# Designing a minibinder against MraZ

The target is the transcriptional regulator MraZ from Zetaproteobacteria.

Target sequence: MFQGEFSNNMDEKGRVSIPAAFRDVLKSCHAEGDIIITRTPHYRCLVAYPIREWKRLQKRISTTQPSKELRAYKHIVFSSAQEFLPDRQGRVLLSPALRDYASLVRNAQFVGDGETFQIWDKEAWSKQLEASLELAQDFELGL

Starting binder sequence: SELEELKREFEDLIDFFEDAMDRDMDPQSPEYRARNRQFEEVLRRARERFMSDEEYEDLARRLQYDPDDTDNPYMNGQMARAMARWLQRR

Here is the predicted structure of the unmutated complex.
Amino acid sequence: MFQGEFSNNMDEKGRVSIPAAFRDVLKSCHAEGDIIITRTPHYRCLVAYPIREWKRLQKRISTTQPSKELRAYKHIVFSSAQEFLPDRQGRVLLSPALRDYASLVRNAQFVGDGETFQIWDKEAWSKQLEASLELAQDFELGL
Amino acid sequence: SELEELKREFEDLIDFFEDAMDRDMDPQSPEYRARNRQFEEVLRRARERFMSDEEYEDLARRLQYDPDDTDNPYMNGQMARAMARWLQRR
């Protein structure tokens, strides 16, 4: 389970380290340690899927009734999807397309989201967290 | 065995390509060209002995590996890592 927030800087080539805590989760899950990184239509951020979670998403899409919205979703999520194997320092090289979508230049924020994690521009994440606080202030989980 | 030799060769190539990235090695240098030729030969041997064409094509697609982009130490390193892992499971 991915939880917590971590900051890492992107180098001039576009490499960024996956936080050690998240690499530990990848190793402990029987997962191969590789990840699929792609865009999400919900935010201007990236989502990283362990291989098992990526396969679950693909299956869910294959059993969803076709629609123009599903087709648009697939364009966003599948067209930029790439498998990465982190290097010995835990780094992955994000493509220009992925970096442009999330406006990633230097300061990246890694955010745990349960079965996946997200990669944000750090300042954009701070703004999103503030927006989420506004939405969540009066929300209470059911008993 | 040939399997263990291939695994060691891929590990050496992984180290080389990561160093090439870190040092901004000139892809036209004799050292890079020699190691790239070694990588191509090791990859060919591993494919012929231990992979179906379908298995290789699936792996290359997932990595977005382009064999014509030989001056790309990052992608060569990614393929070398993936191959070492593949062979580990055999």

Every structure and every effect on binding described here is a computed prediction, not a measurement.

1. The first design changes M to R at position 21, in helix 1 of the binder, where the methionine rests against target K13. Predicted binding is sharply reduced relative to the starting design, which is kept. The binder can no longer be placed reliably on the target, plausibly because the arginine brings a positive charge up against a lysine.

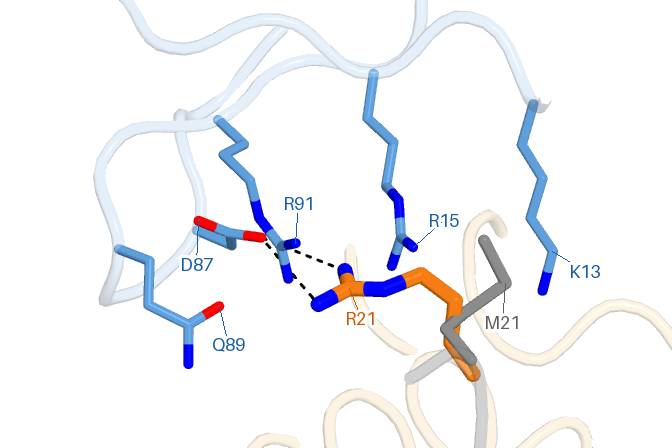
M to R at position 21, with the old side chain in gray, the new one in orange, and target residues including K13, R15 and R91 in blue. Only one of the repeated predictions is pictured each time, with dashes for its possible hydrogen bonds; the description keeps to bonds found in a majority of the models.

2. Next comes E to Y at position 18. This helix 1 glutamate lies against target D87 and R88 and forms salt bridges with target R88 and R91. The replacement is predicted to destabilize the complex severely. No dependable binding mode emerges, which suggests that pairing with the arginines matters more than relieving the like charge beside D87.

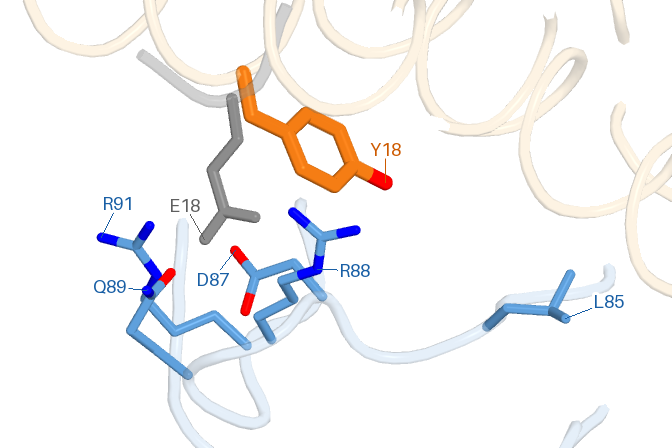
E to Y at position 18, beside target D87, R88 and R91.

3. This design combines D to H at position 15, D to V at position 22 and Q to N at position 78. Binder D15 pairs with target R88, binder D22 pairs with target R15 and R91, and binder Q78 hydrogen-bonds to the backbone of target L85. The result is a large predicted loss, with the binder's position uncertain. Removing the acids or shortening the amide's reach could each be responsible.

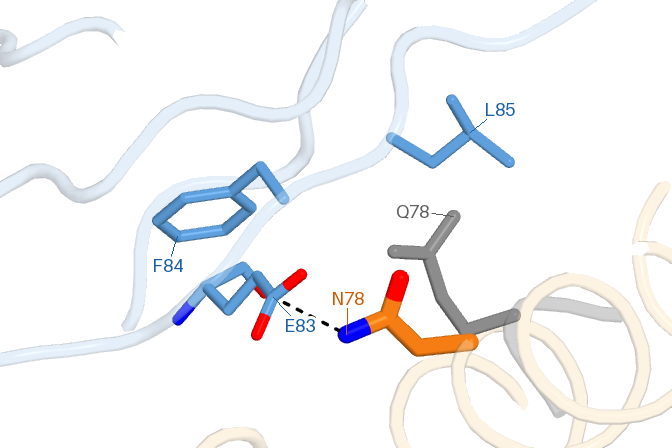
Q to N at position 78, with target E83, F84 and L85.

4. In helix 4, A to Q at position 82 enlarges a residue that only grazes target L85. The modelled interface deteriorates badly. The glutamine gains a hydrogen bond to target E83, and binder M21 reaches target R15, but binder E18 loses its salt bridge to target R91. A larger side chain here may shift the binder enough to disturb helix 1.

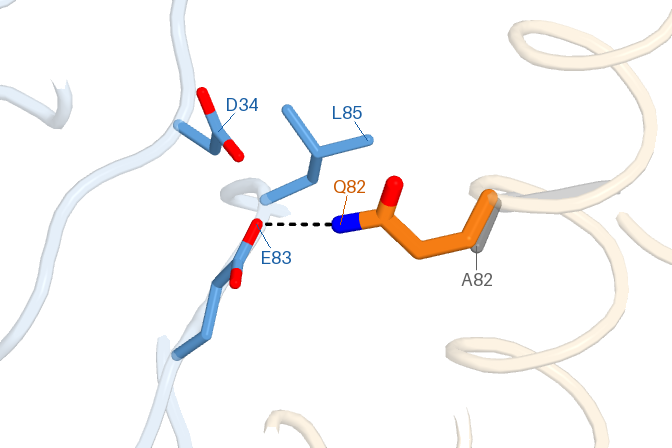
A to Q at position 82, near target D34, E83 and L85.

5. Here E to R at position 18 comes with R to S at position 62 and Q to N at position 64. Binder E18 pairs with target R88 and R91, while binder R62 holds target E83 through a salt bridge and a hydrogen bond between backbones. Binder Q64 touches target Q82 and bonds to the backbone of target A81. This design is predicted to bind far more weakly and finds no convincing placement. An arginine facing arginines is a likely cause, though the other replacements may contribute.

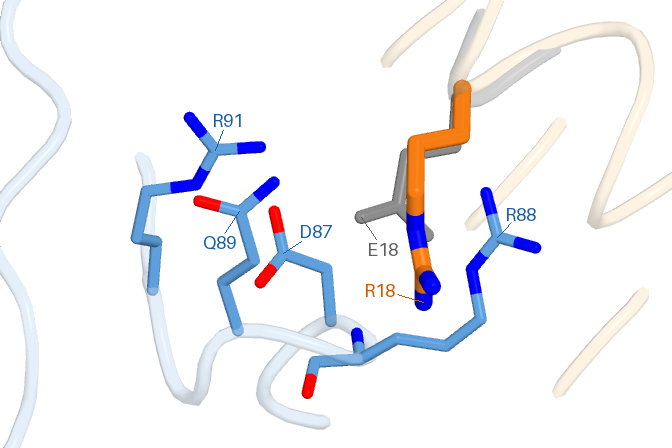
E to R at position 18, superimposed on the earlier design's pose, with target D87, R88 and R91.

6. The replacements are L to M at position 63, Q to M at position 64 and A to V at position 82. Binder L63 skims target Q82, E83 and L85, binder Q64 engages target A81 and Q82, and binder A82 just reaches target L85. Predicted binding is reduced. M63 settles against target E83 and V82 adds no contact, while M64 keeps touching target Q82 but loses the backbone hydrogen bond. That loss may matter, as may the loosened hold of binder E18 on target R88 and R91.

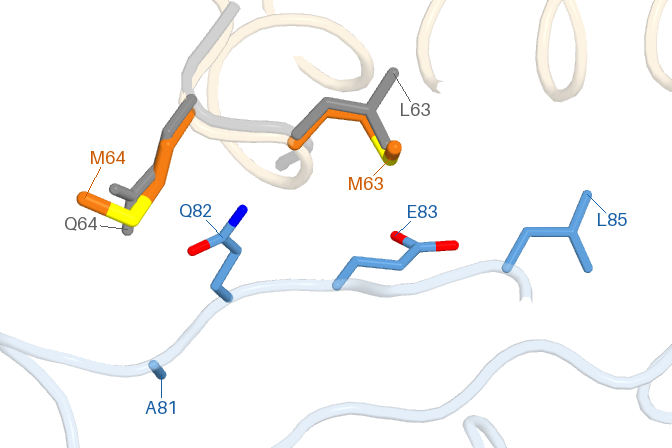
Q to M at position 64 and L to M at position 63, alongside target A81, Q82, E83 and L85.

7. E to L at position 18 swaps the glutamate that bridges target R88 and R91 for a hydrophobic residue of similar size. A heavy predicted loss follows, and the binding geometry becomes unclear. Filling the space is apparently no substitute for the carboxylate.

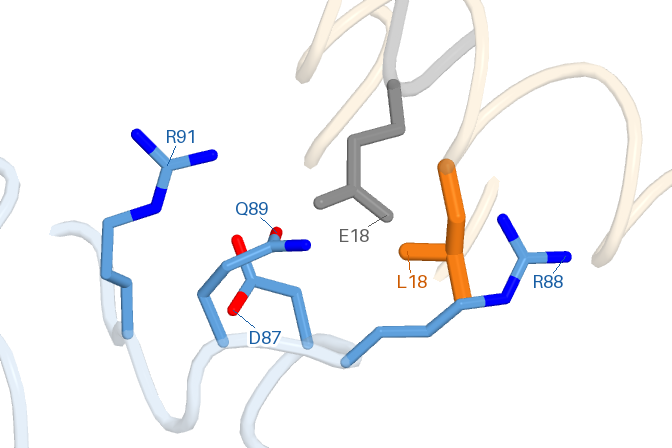
E to L at position 18, among target D87, R88, Q89 and R91.

8. R to E at position 85 reverses a charge in helix 4. On the target, the arginine lies against E32 and L85, bonds to the E32 backbone and forms a salt bridge with D34. The replacement is predicted to destabilize the complex. Those contacts vanish, and the new glutamate sits close to target D34, where repulsion is likely. Binder E18 also loses its bridge to target R91.

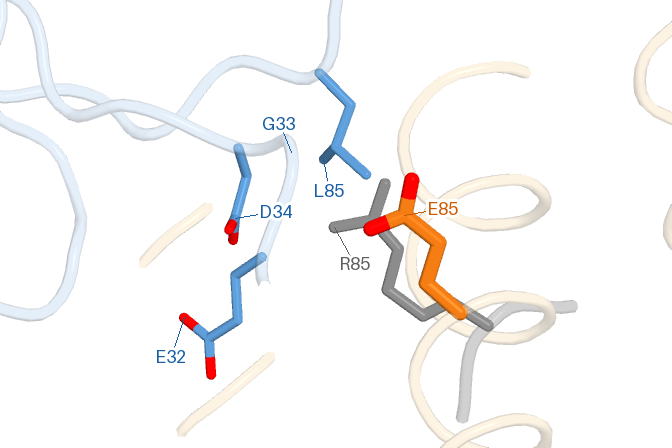
R to E at position 85, with target E32, D34 and L85.

9. With E to I at position 18, a beta-branched side chain takes the place of the acid paired with target R88 and R91. The design is predicted to bind much more weakly, and no trustworthy arrangement of the complex appears. As with tyrosine and leucine, the missing negative charge is the simplest explanation.

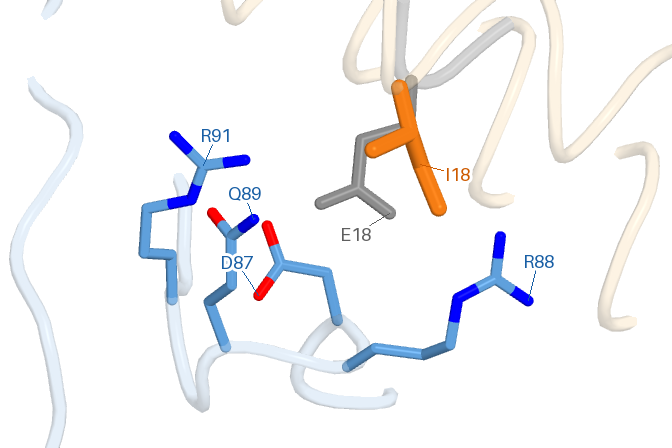
E to I at position 18, next to target D87, R88 and R91.

10. This design makes E to V at position 18, D to A at position 24 and R to S at position 62. All the old residues form salt bridges: E18 with target R88 and R91, D24 with target K13, and R62 with target E83. Predicted binding is greatly reduced, leaving the binder without a well-defined position. Stripping out charge pairs probably accounts for this, though their separate costs are unknown.

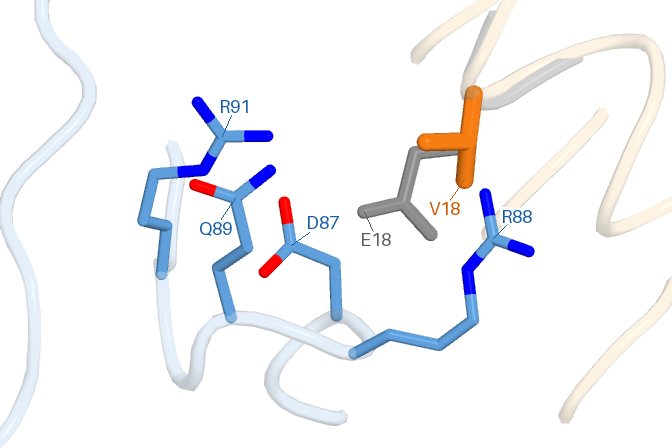
E to V at position 18, overlaid on the earlier design's pose, with target D87, R88 and R91.

11. E to K at position 18 reverses, on its own, the charge that sits between target D87, R88 and R91. This is predicted to destabilize the complex strongly, and the model cannot settle on a binding mode. A lysine could in principle pair with D87, but the arginines seem to dictate which charge belongs here.

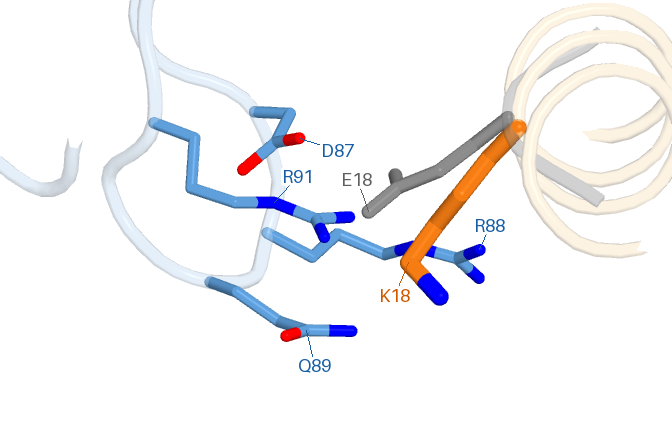
E to K at position 18, placed on the earlier design's pose, with target D87, R88 and R91.

12. Now E to L at position 18 joins D to E at position 22 and R to V at position 85. The old acids reach target R15, R88 and R91 between them, and the arginine contacts target E32, D34 and L85. The predicted loss is large, and the new contacts cannot be read reliably. Leucine at position 18 was very costly alone, so this says little about its companions.

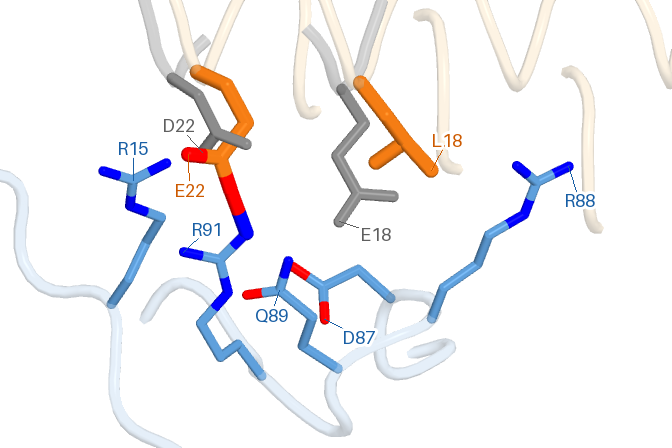
E to L at position 18 and D to E at position 22, near target R15, R88 and R91.

13. A to D at position 82 puts an acid where alanine brushes target L85. Predicted binding is drastically reduced, with no clear placement of the binder. The carboxylate may be poorly accommodated between that leucine and the nearby target E83. The starting sequence remains the best design so far.

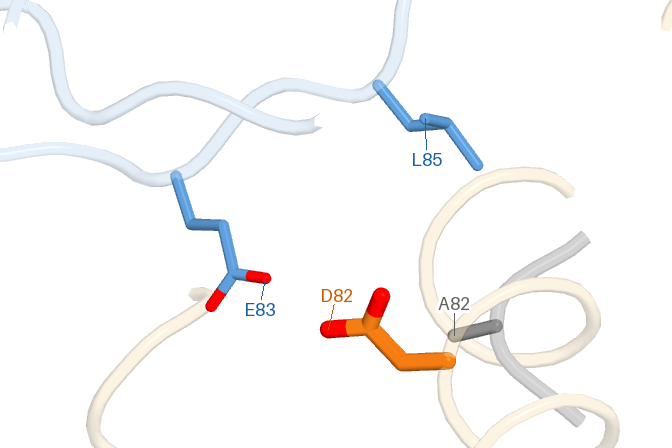
A to D at position 82, with target E83 and L85.

14. The next design carries Y to A at position 74, M to Q at position 75 and R to Q at position 89. Binder Y74 leans on target L93 and bonds to its backbone, binder M75 lightly touches target Q82, and binder R89 pairs with target E32. The modelled interface deteriorates. The alanine still meets target L93 but lacks the hydrogen bond, position 75 makes no lasting contact, and position 89 loses its salt bridge. Binder E18 and R85 also give up their respective bonds to target R91 and E32, so the cost is probably shared.

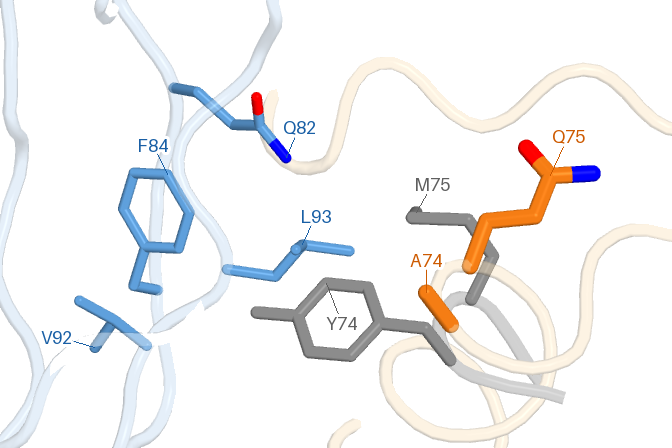
Y to A at position 74 and M to Q at position 75, beside target Q82, F84 and L93.

15. L to F at position 63 alters a helix 3 residue that has only glancing contact with target Q82, E83 and L85. The design is predicted to bind more tightly and becomes the best design so far. The ring lies across target E83, F84 and L85, apparently covering a surface that leucine could hardly reach. Binder R62 gains a salt bridge to target D34 and binder M21 meets target R15, although binder Q64 loses its bond to the backbone of target A81.

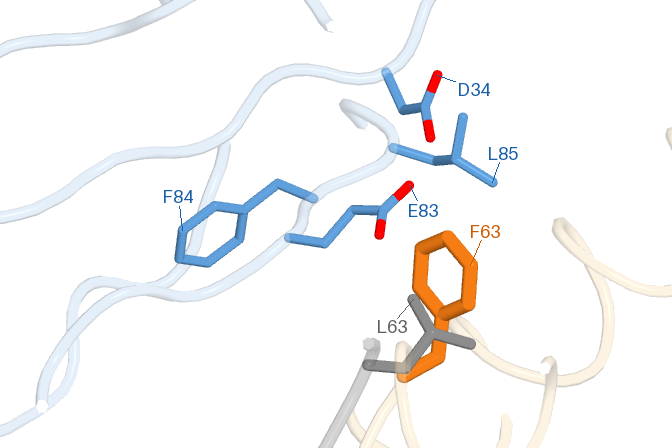
L to F at position 63, with target D34, E83, F84 and L85.

16. Keeping F63, this design adds I to A at position 14, G to M at position 77 and R to K at position 81. Neither I14 nor G77 consistently touches the target, while R81 rests on target L85 and D87. Predicted binding is improved, and all three replacements are carried forward. M77 now lies against target D87, and K81 stays on target L85 while bonding to the backbone of target P86. Salt bridges to target R88 rearrange in favor of binder E18 and D19, at the expense of binder E11. The new contacts may help, as may removing a glycine from a helix, but no replacement can be credited individually.

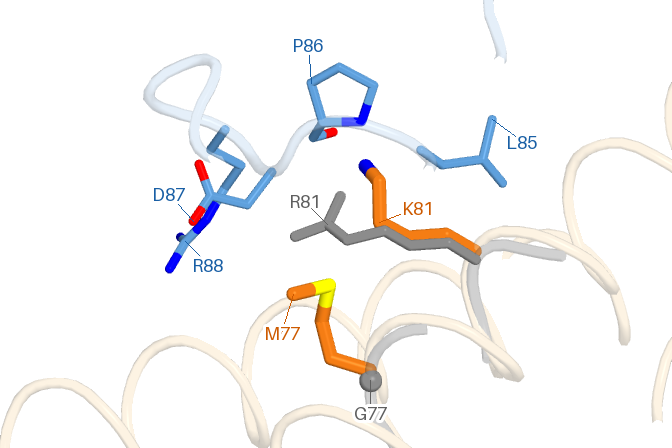
R to K at position 81 and G to M at position 77, alongside target L85, P86, D87 and R88.

17. On that background come E to M at position 18, D to S at position 19 and F to Y at position 63. Both acids pair with target R88, the glutamate also pairs with target R91, and the ring covers target E83 to L85. Against the best design so far, this is a steep predicted loss, with the binder's placement in doubt. Losing E18 could explain it alone, so tolerance for tyrosine at position 63 remains an open question.

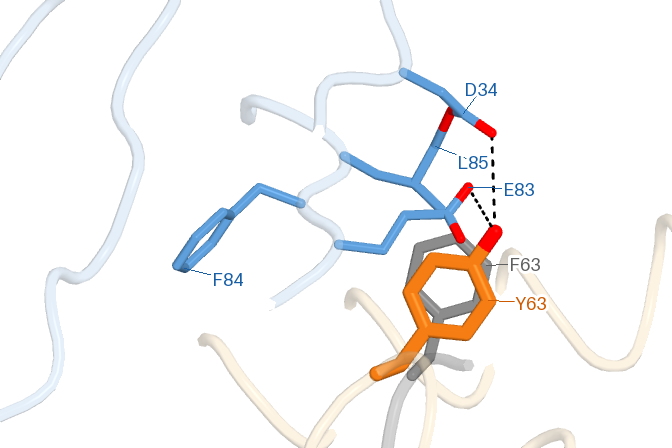
F to Y at position 63, near target D34, E83, F84 and L85.

18. K to E at position 81 replaces the lysine that touches target L85 and bonds to the backbone of target P86. The modelled interface deteriorates sharply, so the lysine stays. The glutamate keeps the L85 contact and forms a salt bridge with target R88, but the backbone bond disappears. Binder E18 and D19 lose their own bridges to that arginine, and binder F63 loses contact with target F84. The new acid seems to draw target R88 away from helix 1.

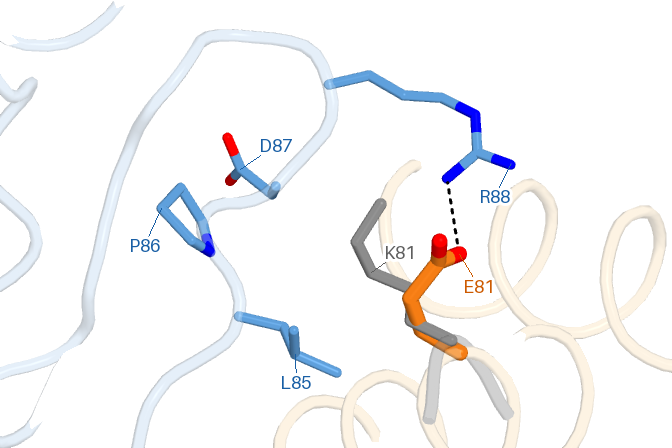
K to E at position 81, with target L85, P86, D87 and R88.

The best design overall is design 16, which is predicted to bind far more tightly than the start and has a confidently modelled interface. It carries I to A at position 14, L to F at position 63, G to M at position 77 and R to K at position 81.

Final binder sequence: SELEELKREFEDLADFFEDAMDRDMDPQSPEYRARNRQFEEVLRRARERFMSDEEYEDLARRFQYDPDDTDNPYMNMQMAKAMARWLQRR

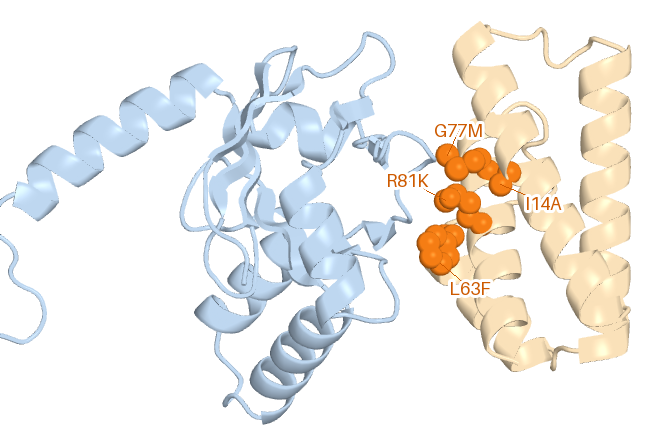
The whole final complex, with the target in pale blue, the binder in pale orange and the side chains that differ from the start as orange spheres.

The predictions favor a binder that presents an acidic face to target K13, R15, R88 and R91. Binder E18 is the clearest requirement, since aromatic, aliphatic and basic replacements each bring a large predicted loss. Binder D15, D19, D22 and D24 complete this network, though their contributions are not isolated, and methionine suits position 21 much better than arginine. Opposite the target's acidic E32, D34 and E83, the preference reverses, with binder R62, R85 and R89 supplying positive charge.

Between these charged regions, the predictions favor phenylalanine at position 63, lying over target E83 to L85, and a small alanine at position 82. Binder M77 and K81, favored as a set with A14, add packing and a backbone hydrogen bond along target L85 to D87, while binder Y74 and Q78 offer polar groups to the backbone of target L93 and L85. The changes to avoid are removing the acid at position 18, putting a larger polar residue at 82, and placing acids at 81 or 85. A new hydrogen bond or salt bridge can still accompany a predicted loss when the existing pairs between helix 1 and the target's arginines are disturbed.